# Tuning an antibody Fv against a Collinsella TIGR04076 family protein

The target, a TIGR04076 family protein from Collinsella: MRVSCVDQLGACRCHHGHKPGDVFDFDRDRGKMCAMACHVGFPYIDILRYGGTVPGNEPGTAKFCCPEVDTLNVWLAEIVDE

The starting Fv, numbered sequentially along each chain: VH: QVQLQQSGAELARPGASVKLSCKASGYTSNLYEMQWLKQRPGQGLEWIGAINMLILLLKFTQKFKDKATLTADKSSTTAYMQLSSLASEDSAVYYCARYDLSDYLIDYWGQGTTLTVSS VL: QAVVTQESALTTSPGETVTLTCRSSTGAIREDHIFNWVQEKPDHLFTGLIGGTNDRVPGVPARFSGSLIGDKAALIITGAQTEDEAIYFCALQYTNYWVFGGGTKLTVL

Predicted starting complex, target first:
């Protein structure tokens, strides 16, 4: 499961140091991701992992954002073949 | 090398609509924002809005939220701006510019499209 | 909506150091803010210069640098050249929009 930062809203850069272009393997790299991003991402990633679809997203994908007010990283989760 | 090619000059009547285009070439990454700006004679640049070329997320200044509609065709790497309910104050040069999201840089600019609204 | 304020005009001479400033109506501009400097030369030739405090766009001459001075962002041209005669814009991202300043017309005599 690949998770990528694809946009950033708000006036400030991410204080955890994430930026658009950062790419993580959600199963191996959770220790490298902001805990808040992991927390919000988990339900969407589980939907995809069990073969579900997220409304408003292409099949096998889900978009979500950080739960912060000042910087909202936008993340894209994608099913990937190894 | 990235180039932004904008569509040609437009002449329109009040109340009409026009659709401007901005085609990017020479770069394959879509991790950027295509920004649109307005410049009237004797005035500075006004930022209109932007579209994320990867996920199609939109940003707008409140002033232009009902004036401009931003779309994109990812297969042709072309961004579009439709201006509606045209009035004389919409006469300007309109620019597209690329904002590289990974570097936080506004790096490439289109040549501009002149729009003239007259009765 | 936020306002970005710049000097309307500045005059310098070849070889001099000149500083252009940029102020946000929402408060001090900080290192973690998202902002850019852009140059407009005659015939509507726009080029990006600097992102954030001091990240030069590739190909921009080293005489262009940025800093934060008090509450403002600054564009510094060390050893101005006649080809630097242009209009310089500061642009900031806010919640979900950008604002461009009015631009500073730099004259090099």
């Amino acid at each position: 499961m690949r998770v990528s930062c694809v946009d950033q809203l708000g006036a400030c850069r991410c204080h955890h140091g994430h930026k658009p272009g950062d790419v993580f393997d959600f199963d191996r790299d959770r220790g490298k991701m902001c805990a808040m991003a992991c927390h919000v991402g988990f339900p969407y990633i589980d939907i995809l992992r069990y073969g579900g679809t997220v409304p408003g997203n292409e099949p096998g994908t889900a978009k979500f954002c950080c739960p912060e007010v000042d910087t909202l990283n936008v993340w894209l989760a994608e099913i990937v073949d190894e | 090398q990235v180039q932004l090619q904008q569509s040609g000059a437009e002449l329109a009547r009040p109340g009409a609509s026009v659709k401007l285009s901005c085609k990017a070439s020479g770069y394959t990454s879509n991790l950027y924002e295509m920004q649109w700006l307005k410049q009237r004679p004797g005035q500075g640049l006004e930022w209109i809005g932007a579209i994320n070329m990867l996920i199609l997320l939109l940003k707008f200044t409140q002033k232009f939220k009902d004036k401009a509609t931003l779309t994109a065709d990812k297969s042709s790497t072309t961004a579009y701006m439709q201006l509606s309910s045209l009035a004389s104050e919409d006469s300007a040069v309109y620019y597209c510019a690329r904002y590289d999201l990974s570097d936080y840089l506004i790096d490439y600019w289109g040549q501009g499209t002149t729009l003239t609204v007259s009765s | 909506q936020a306002v970005v304020t710049q000097e309307s005009a500045l005059t310098t001479s070849p070889g001099e150091t000149v500083t252009l400033t940029c102020r946000s109506s929402t408060g001090a501009i900080r290192e973690d803010h998202i902002f850019n400097w852009v140059q407009e030369k005659p015939d509507h030739l726009f080029t990006g210069l600097i992102g954030g405090t001091n990240d030069r766009v590739p190909g921009v001459p080293a005489r262009f640098s940025g800093s934060l001075i008090g509450d403002k962002a600054a564009l510094i041209i060390t050893g101005a050249q006649t080809e630097d005669e242009a209009i310089y814009f500061c642009a900031l991202q806010y919640t979900n929009y950008w604002v461009f300043g009015g631009g500073t017309k730099l004259t090099v005599l």

All structures here are predicted, and every verdict on binding is computed from their interfaces rather than measured.

## 1. Light D32F

Q: The starting design is the first template. Its light Asp32, in CDR-L1, rests against target Cys12 and hydrogen-bonds to His15 and, backbone to backbone, to Arg13. What does phenylalanine do here?

A: Predicted binding is unchanged, and the template stays. The ring keeps the Cys12 and Arg13 contacts but loses the His15 bond, which apparently contributes little.

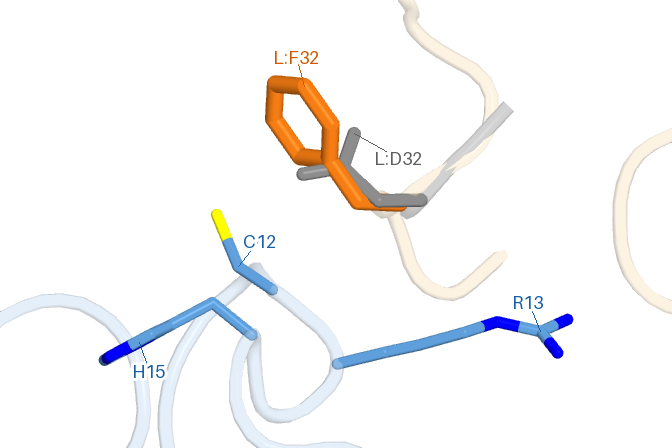
Light D32F beside target Cys12, Arg13 and His15, with the old side chain gray, the new one orange and the target blue. Dashes in these pictures mark polar contacts in a single prediction; the description keeps to bonds found in a majority of the models.

## 2. Light D32E

Q: What if light Asp32 keeps its charge but reaches farther, as glutamate?

A: The mutation is predicted to be tolerated, without gain, and is not kept. Again only the His15 bond goes. The backbone pairing with target Arg13 may matter more than the side chain.

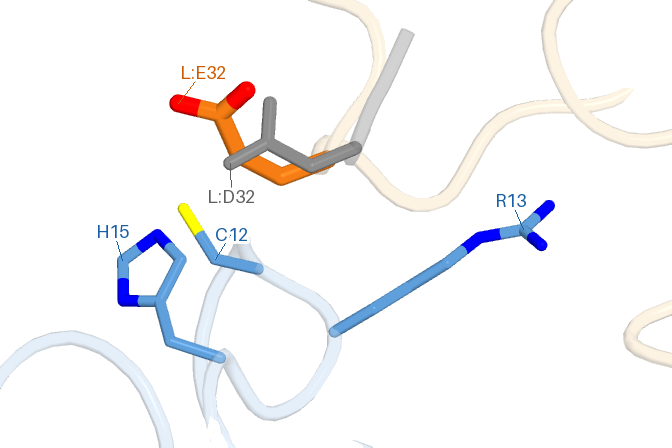
Light D32E with target Cys12, Arg13 and His15.

## 3. Light D32R+Q93K

Q: Light Gln93, in CDR-L3, hydrogen-bonds to the backbone of target Gln8 and Gly10. What happens when it and light Asp32 both become positively charged?

A: The pair is expected to enhance affinity and becomes the template. Arg32 lies against target Cys12 and His15 and adds hydrogen bonds to Thr71 and the Arg13 backbone. Lys93 keeps glutamine's bonds, and its charge may suit backbone carbonyls. This trial alone cannot divide the credit.

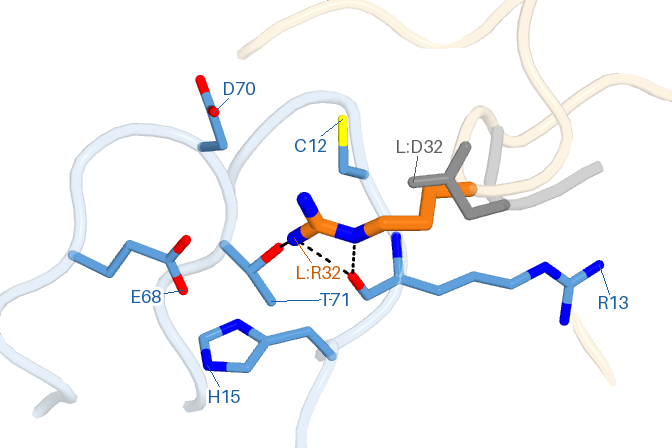
Light D32R with target Cys12, Arg13, His15, Glu68, Asp70 and Thr71.

## 4. Heavy L56G

Q: Heavy Leu56, in CDR-H2, has no lasting contact with the target. Does removing its side chain matter?

A: The variant ranks level with the template, which stays. Glycine makes no steady contact either, so the position seems to lie outside the interface.

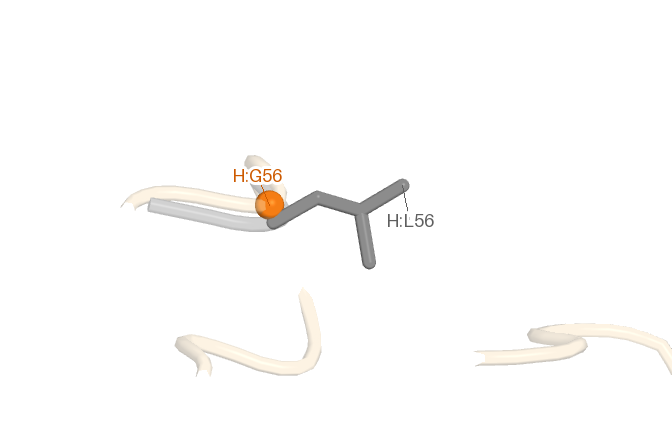
Heavy L56G, with no target residue near enough to draw.

## 5. Light I34L

Q: Light Ile34, in CDR-L1, leans on target Arg13. How does its isomer leucine fare?

A: Predicted binding holds steady, and Ile34 stays. Leucine meets Arg13 too, probably offering a similar hydrophobic surface, while heavy Lys59 slips off target Leu9.

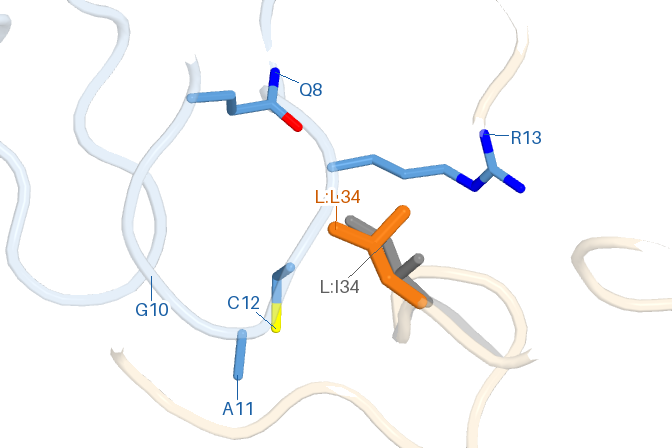
Light I34L with target Gln8, Gly10, Ala11, Cys12 and Arg13.

## 6. Light R32D

Q: Light Arg32 touches target Cys12, Arg13, His15 and Thr71. What follows if aspartate returns while light Lys93 remains?

A: The design ranks about the same, and Arg32 is retained. Aspartate recovers its original contacts and gives up Thr71. This points to Lys93 as the main source of trial 3's gain, although its bonding partners are the same as glutamine's.

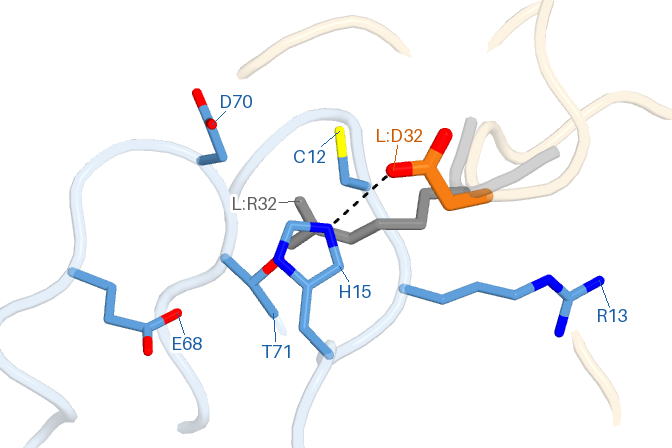
Light R32D with target Cys12, Arg13, His15, Glu68, Asp70 and Thr71.

## 7. Heavy E33D

Q: Heavy Glu33, in CDR-H1, sits near the like charge of target Asp7. What does a shorter acid do?

A: Predicted binding is improved, and Asp33 joins the template. It is still close to Asp7 and adds no contact. The shorter chain may ease repulsion or crowding, but the contacts do not establish this.

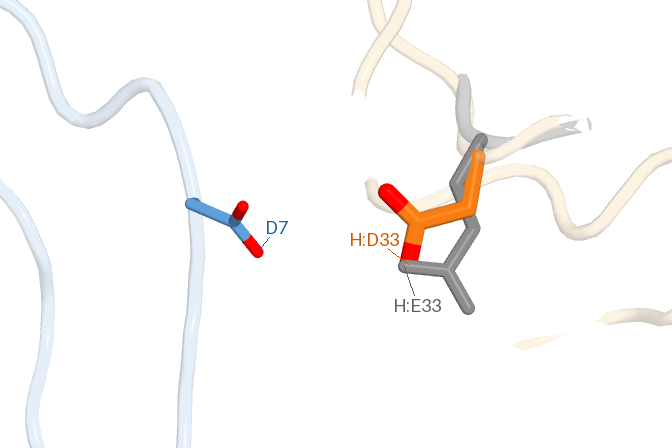
Heavy E33D with target Asp7.

## 8. Light H33W

Q: Light His33, in CDR-L1, sits against target Ala11. How does tryptophan compare?

A: It gives a poorer predicted binder and is dropped. The indole only grazes Ala11 and Cys12, perhaps because it is too large to settle against this loop.

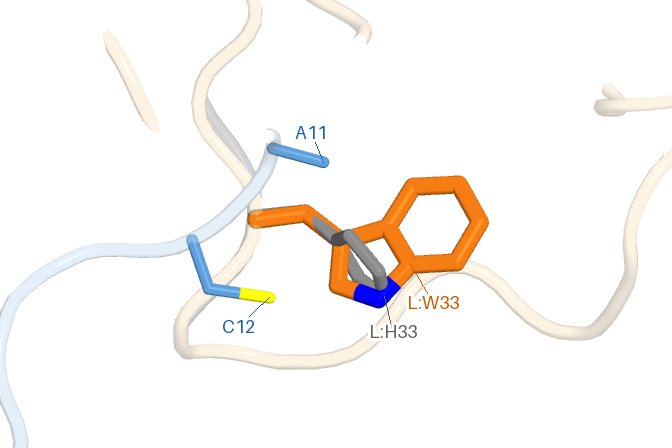
Light H33W with target Ala11 and Cys12.

## 9. Light N96M

Q: Light Asn96, in CDR-L3, makes no consistent contact with the target. What does methionine change?

A: This design ranks far better and becomes the template. Met96 nestles against target Leu9 and pairs with its backbone. Light Lys93 also bonds to that backbone, and light Arg32 gains a salt bridge to target Glu68, though light Thr95 loses its backbone bond to Gly10. A flexible hydrophobic side chain plausibly covers the leucine and draws the two loops together.

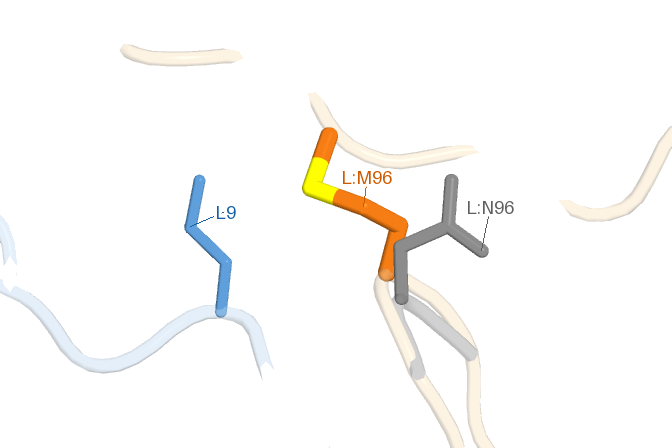
Light N96M with target Leu9.

## 10. Light I34L+Y94K

Q: Light Ile34 now pairs with the backbone of target Ala11, while light Tyr94, in CDR-L3, brushes Leu9, Gly10 and Ala11. What do leucine and lysine bring?

A: Predicted binding is reduced, so neither is kept. Leu34 adds packing on target Ala11, Cys12 and Arg13, but Lys94 stays peripheral, and light Lys93 and Met96 lose their bonds to Leu9. Since I34L was tolerated on an earlier template, Y94K is the likelier cause, though it is not isolated.

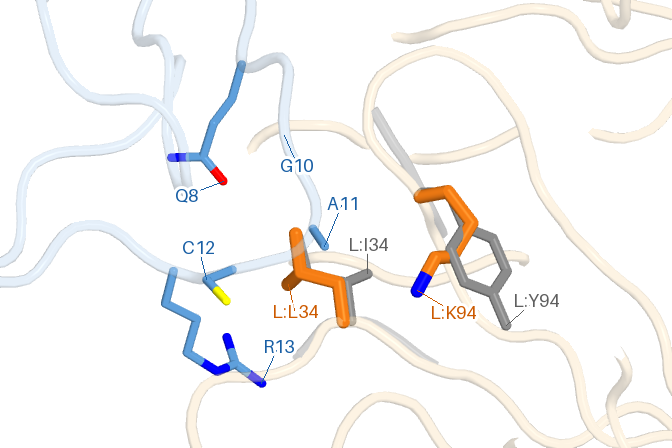
Light I34L+Y94K with target Gln8, Gly10, Ala11, Cys12 and Arg13.

## 11. Heavy N52A+L57K

Q: In CDR-H2, heavy Asn52 hydrogen-bonds to target Asp7 and the Val6 backbone, and heavy Leu57 contacts Leu9. What is the effect of alanine and lysine?

A: The pair is expected to reduce affinity and is set aside. Lys57 still reaches Leu9, but Ala52 has no amide to bond with the target strand. That loss is a plausible cause, though the new charge could contribute.

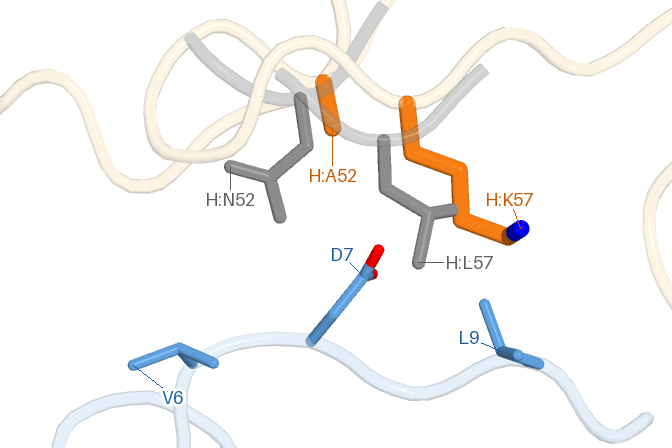
Heavy N52A+L57K with target Val6, Asp7 and Leu9.

## 12. Heavy I55G

Q: Heavy Ile55, also in CDR-H2, rests on target Val6. What happens with glycine?

A: The mutation is predicted to be severely damaging, and Ile55 stays. Gly55 leaves Val6 and merely skims target Lys63, while the light chain's bonds to Leu9 also vanish. Isoleucine probably provides a hydrophobic anchor that helps position the whole Fv.

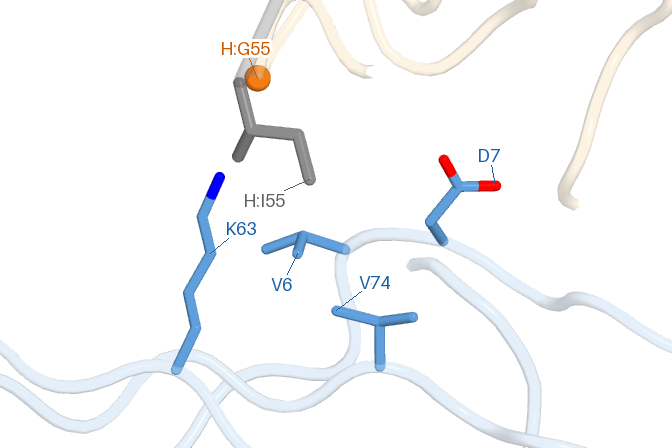
Heavy I55G with target Val6, Asp7, Lys63 and Val74.

## 13. Heavy L31I+L101V

Q: Heavy Leu31, in CDR-H1, covers target Val6 and Pro20, and heavy Leu101, in CDR-H3, meets Asp7 and Pro20. How do beta-branched replacements perform?

A: The variant ranks worse and is discarded. Ile31 makes only glancing contact, and Val101 keeps Pro20 but loses Asp7. Leucine's shape and reach may suit this patch, but either mutation could be responsible.

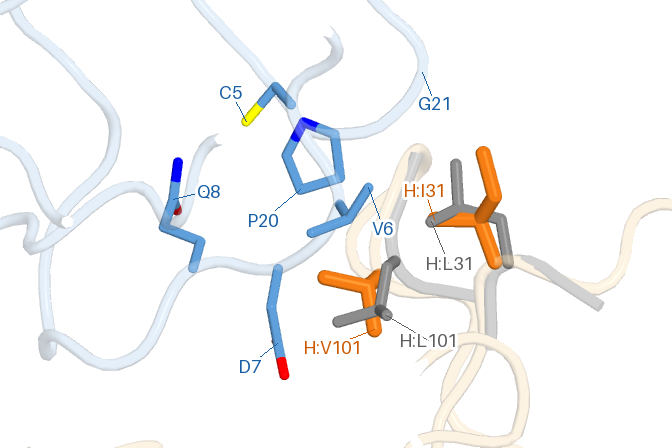
Heavy L31I+L101V with target Cys5, Val6, Asp7, Gln8, Pro20 and Gly21.

## 14. Heavy L101V + light I34F

Q: What if heavy Leu101 shrinks to valine while light Ile34, backbone-paired with target Ala11, grows to phenylalanine?

A: The result is a poorer predicted binder, and the template stands. Val101 again loses target Asp7. Phe34 spreads over Gln8, Ala11, Cys12 and Arg13 but lacks the backbone bond, and heavy Tyr104 leaves Gln8. The ring may crowd its neighbor, though the valine could also carry the cost.

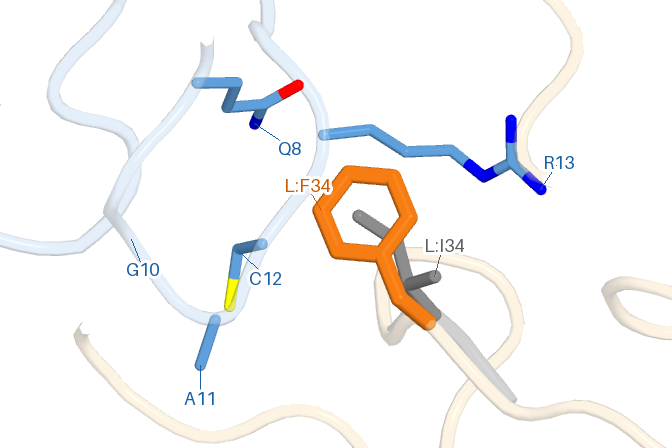
Light I34F with target Gln8, Gly10, Ala11, Cys12 and Arg13.

## 15. Heavy Y104F + light I34V

Q: Heavy Tyr104, in CDR-H3, hydrogen-bonds to target Gln8 and lies against Gln8, Arg13 and Lys19. What if it loses its hydroxyl and light Ile34 becomes valine?

A: Predicted binding is essentially unchanged, so the template stays. Phe104 keeps the packing without the hydrogen bond, and Val34 only brushes target Ala11 and Arg13. The ring seems to matter more than the hydroxyl.

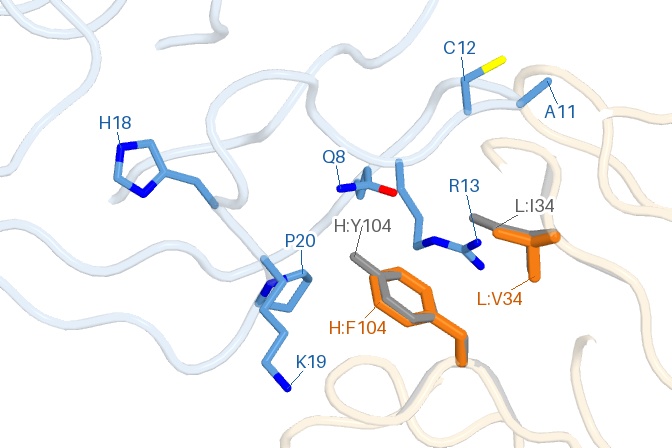
Heavy Y104F + light I34V with target Gln8, Ala11, Cys12, Arg13, His18, Lys19 and Pro20.

## 16. Heavy D33F + light Y94M

Q: Heavy Asp33 lies near target Asp7, and light Tyr94 skirts Leu9, Gly10 and Ala11. What do phenylalanine and methionine do there?

A: Predicted binding is sharply reduced, and both are dropped. Phe33 presses on Asp7, heavy Leu101 loses that contact, and Met94 remains marginal. Covering a carboxylate with a nonpolar ring may cost more than removing the repulsion saves, but losing Tyr94 could also matter.

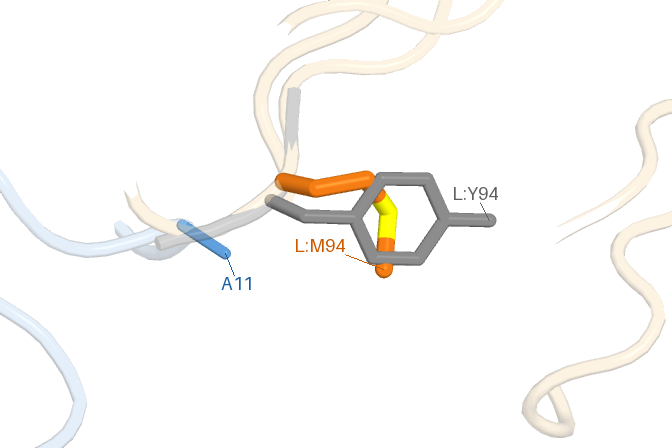
Light Y94M with target Ala11.

## 17. Light Y94G

Q: What happens when light Tyr94, with its faint contacts to target Leu9, Gly10 and Ala11, alone becomes glycine?

A: The design ranks worse, and tyrosine stays. Gly94 hardly meets the target, and light Lys93 and Met96 lose their bonds to Leu9, as in trial 10. Tyrosine probably supports the shape of CDR-L3.

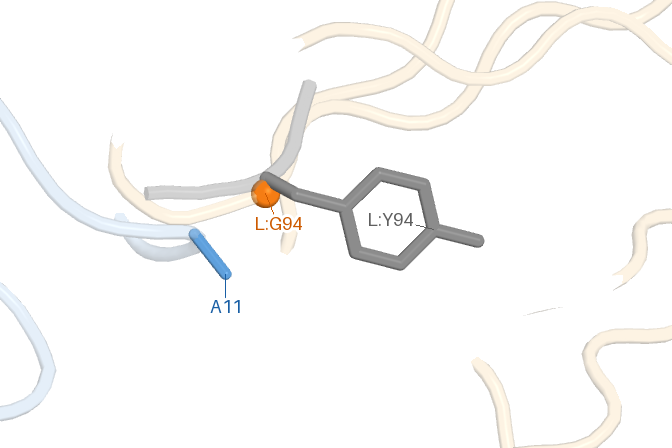
Light Y94G with target Ala11.

## The final design and what the target wants

The best design, from trial 9, carries heavy E33D and light D32R+Q93K+N96M. It ranks far better than the start, with a confidently predicted interface.

Its sequence: VH: QVQLQQSGAELARPGASVKLSCKASGYTSNLYDMQWLKQRPGQGLEWIGAINMLILLLKFTQKFKDKATLTADKSSTTAYMQLSSLASEDSAVYYCARYDLSDYLIDYWGQGTTLTVSS VL: QAVVTQESALTTSPGETVTLTCRSSTGAIRERHIFNWVQEKPDHLFTGLIGGTNDRVPGVPARFSGSLIGDKAALIITGAQTEDEAIYFCALKYTMYWVFGGGTKLTVL

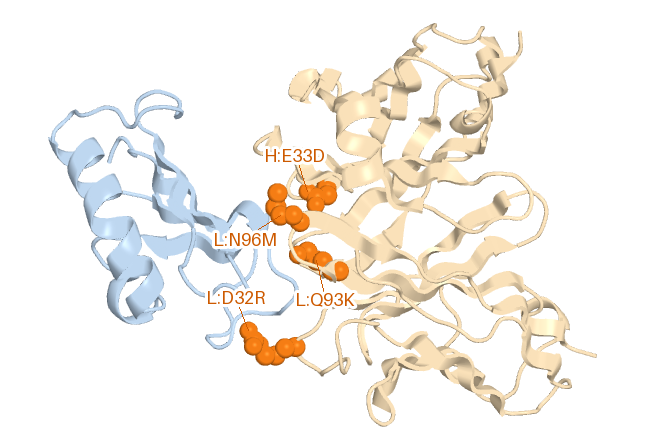
The final complex, with the target pale blue, the binder pale orange and the changed side chains as orange spheres.

The predictions favor hydrophobic cover for target Val6 and Pro20, above all from heavy Ile55, supported by heavy Leu31, Leu54 and Leu101. Around target Asp7 they favor polar partners: heavy Asn52 for hydrogen bonding, heavy Lys59 for a salt bridge, and aspartate over glutamate at heavy 33. Heavy 104 appears well served by an aromatic ring.

Along target Gln8 to Gly10, they favor light Lys93 for backbone bonding, hydrophobic Met96 against Leu9, and Tyr94 as a likely loop support. Light 32 and heavy 56 are permissive, and light 34 accepts similar aliphatic residues.

The predictions argue against glycine at heavy 55 or light 94, and against tryptophan at light 33. With less certainty, since these came in pairs, they also discourage phenylalanine at heavy 33 or light 34, alanine at heavy 52 and valine at heavy 101.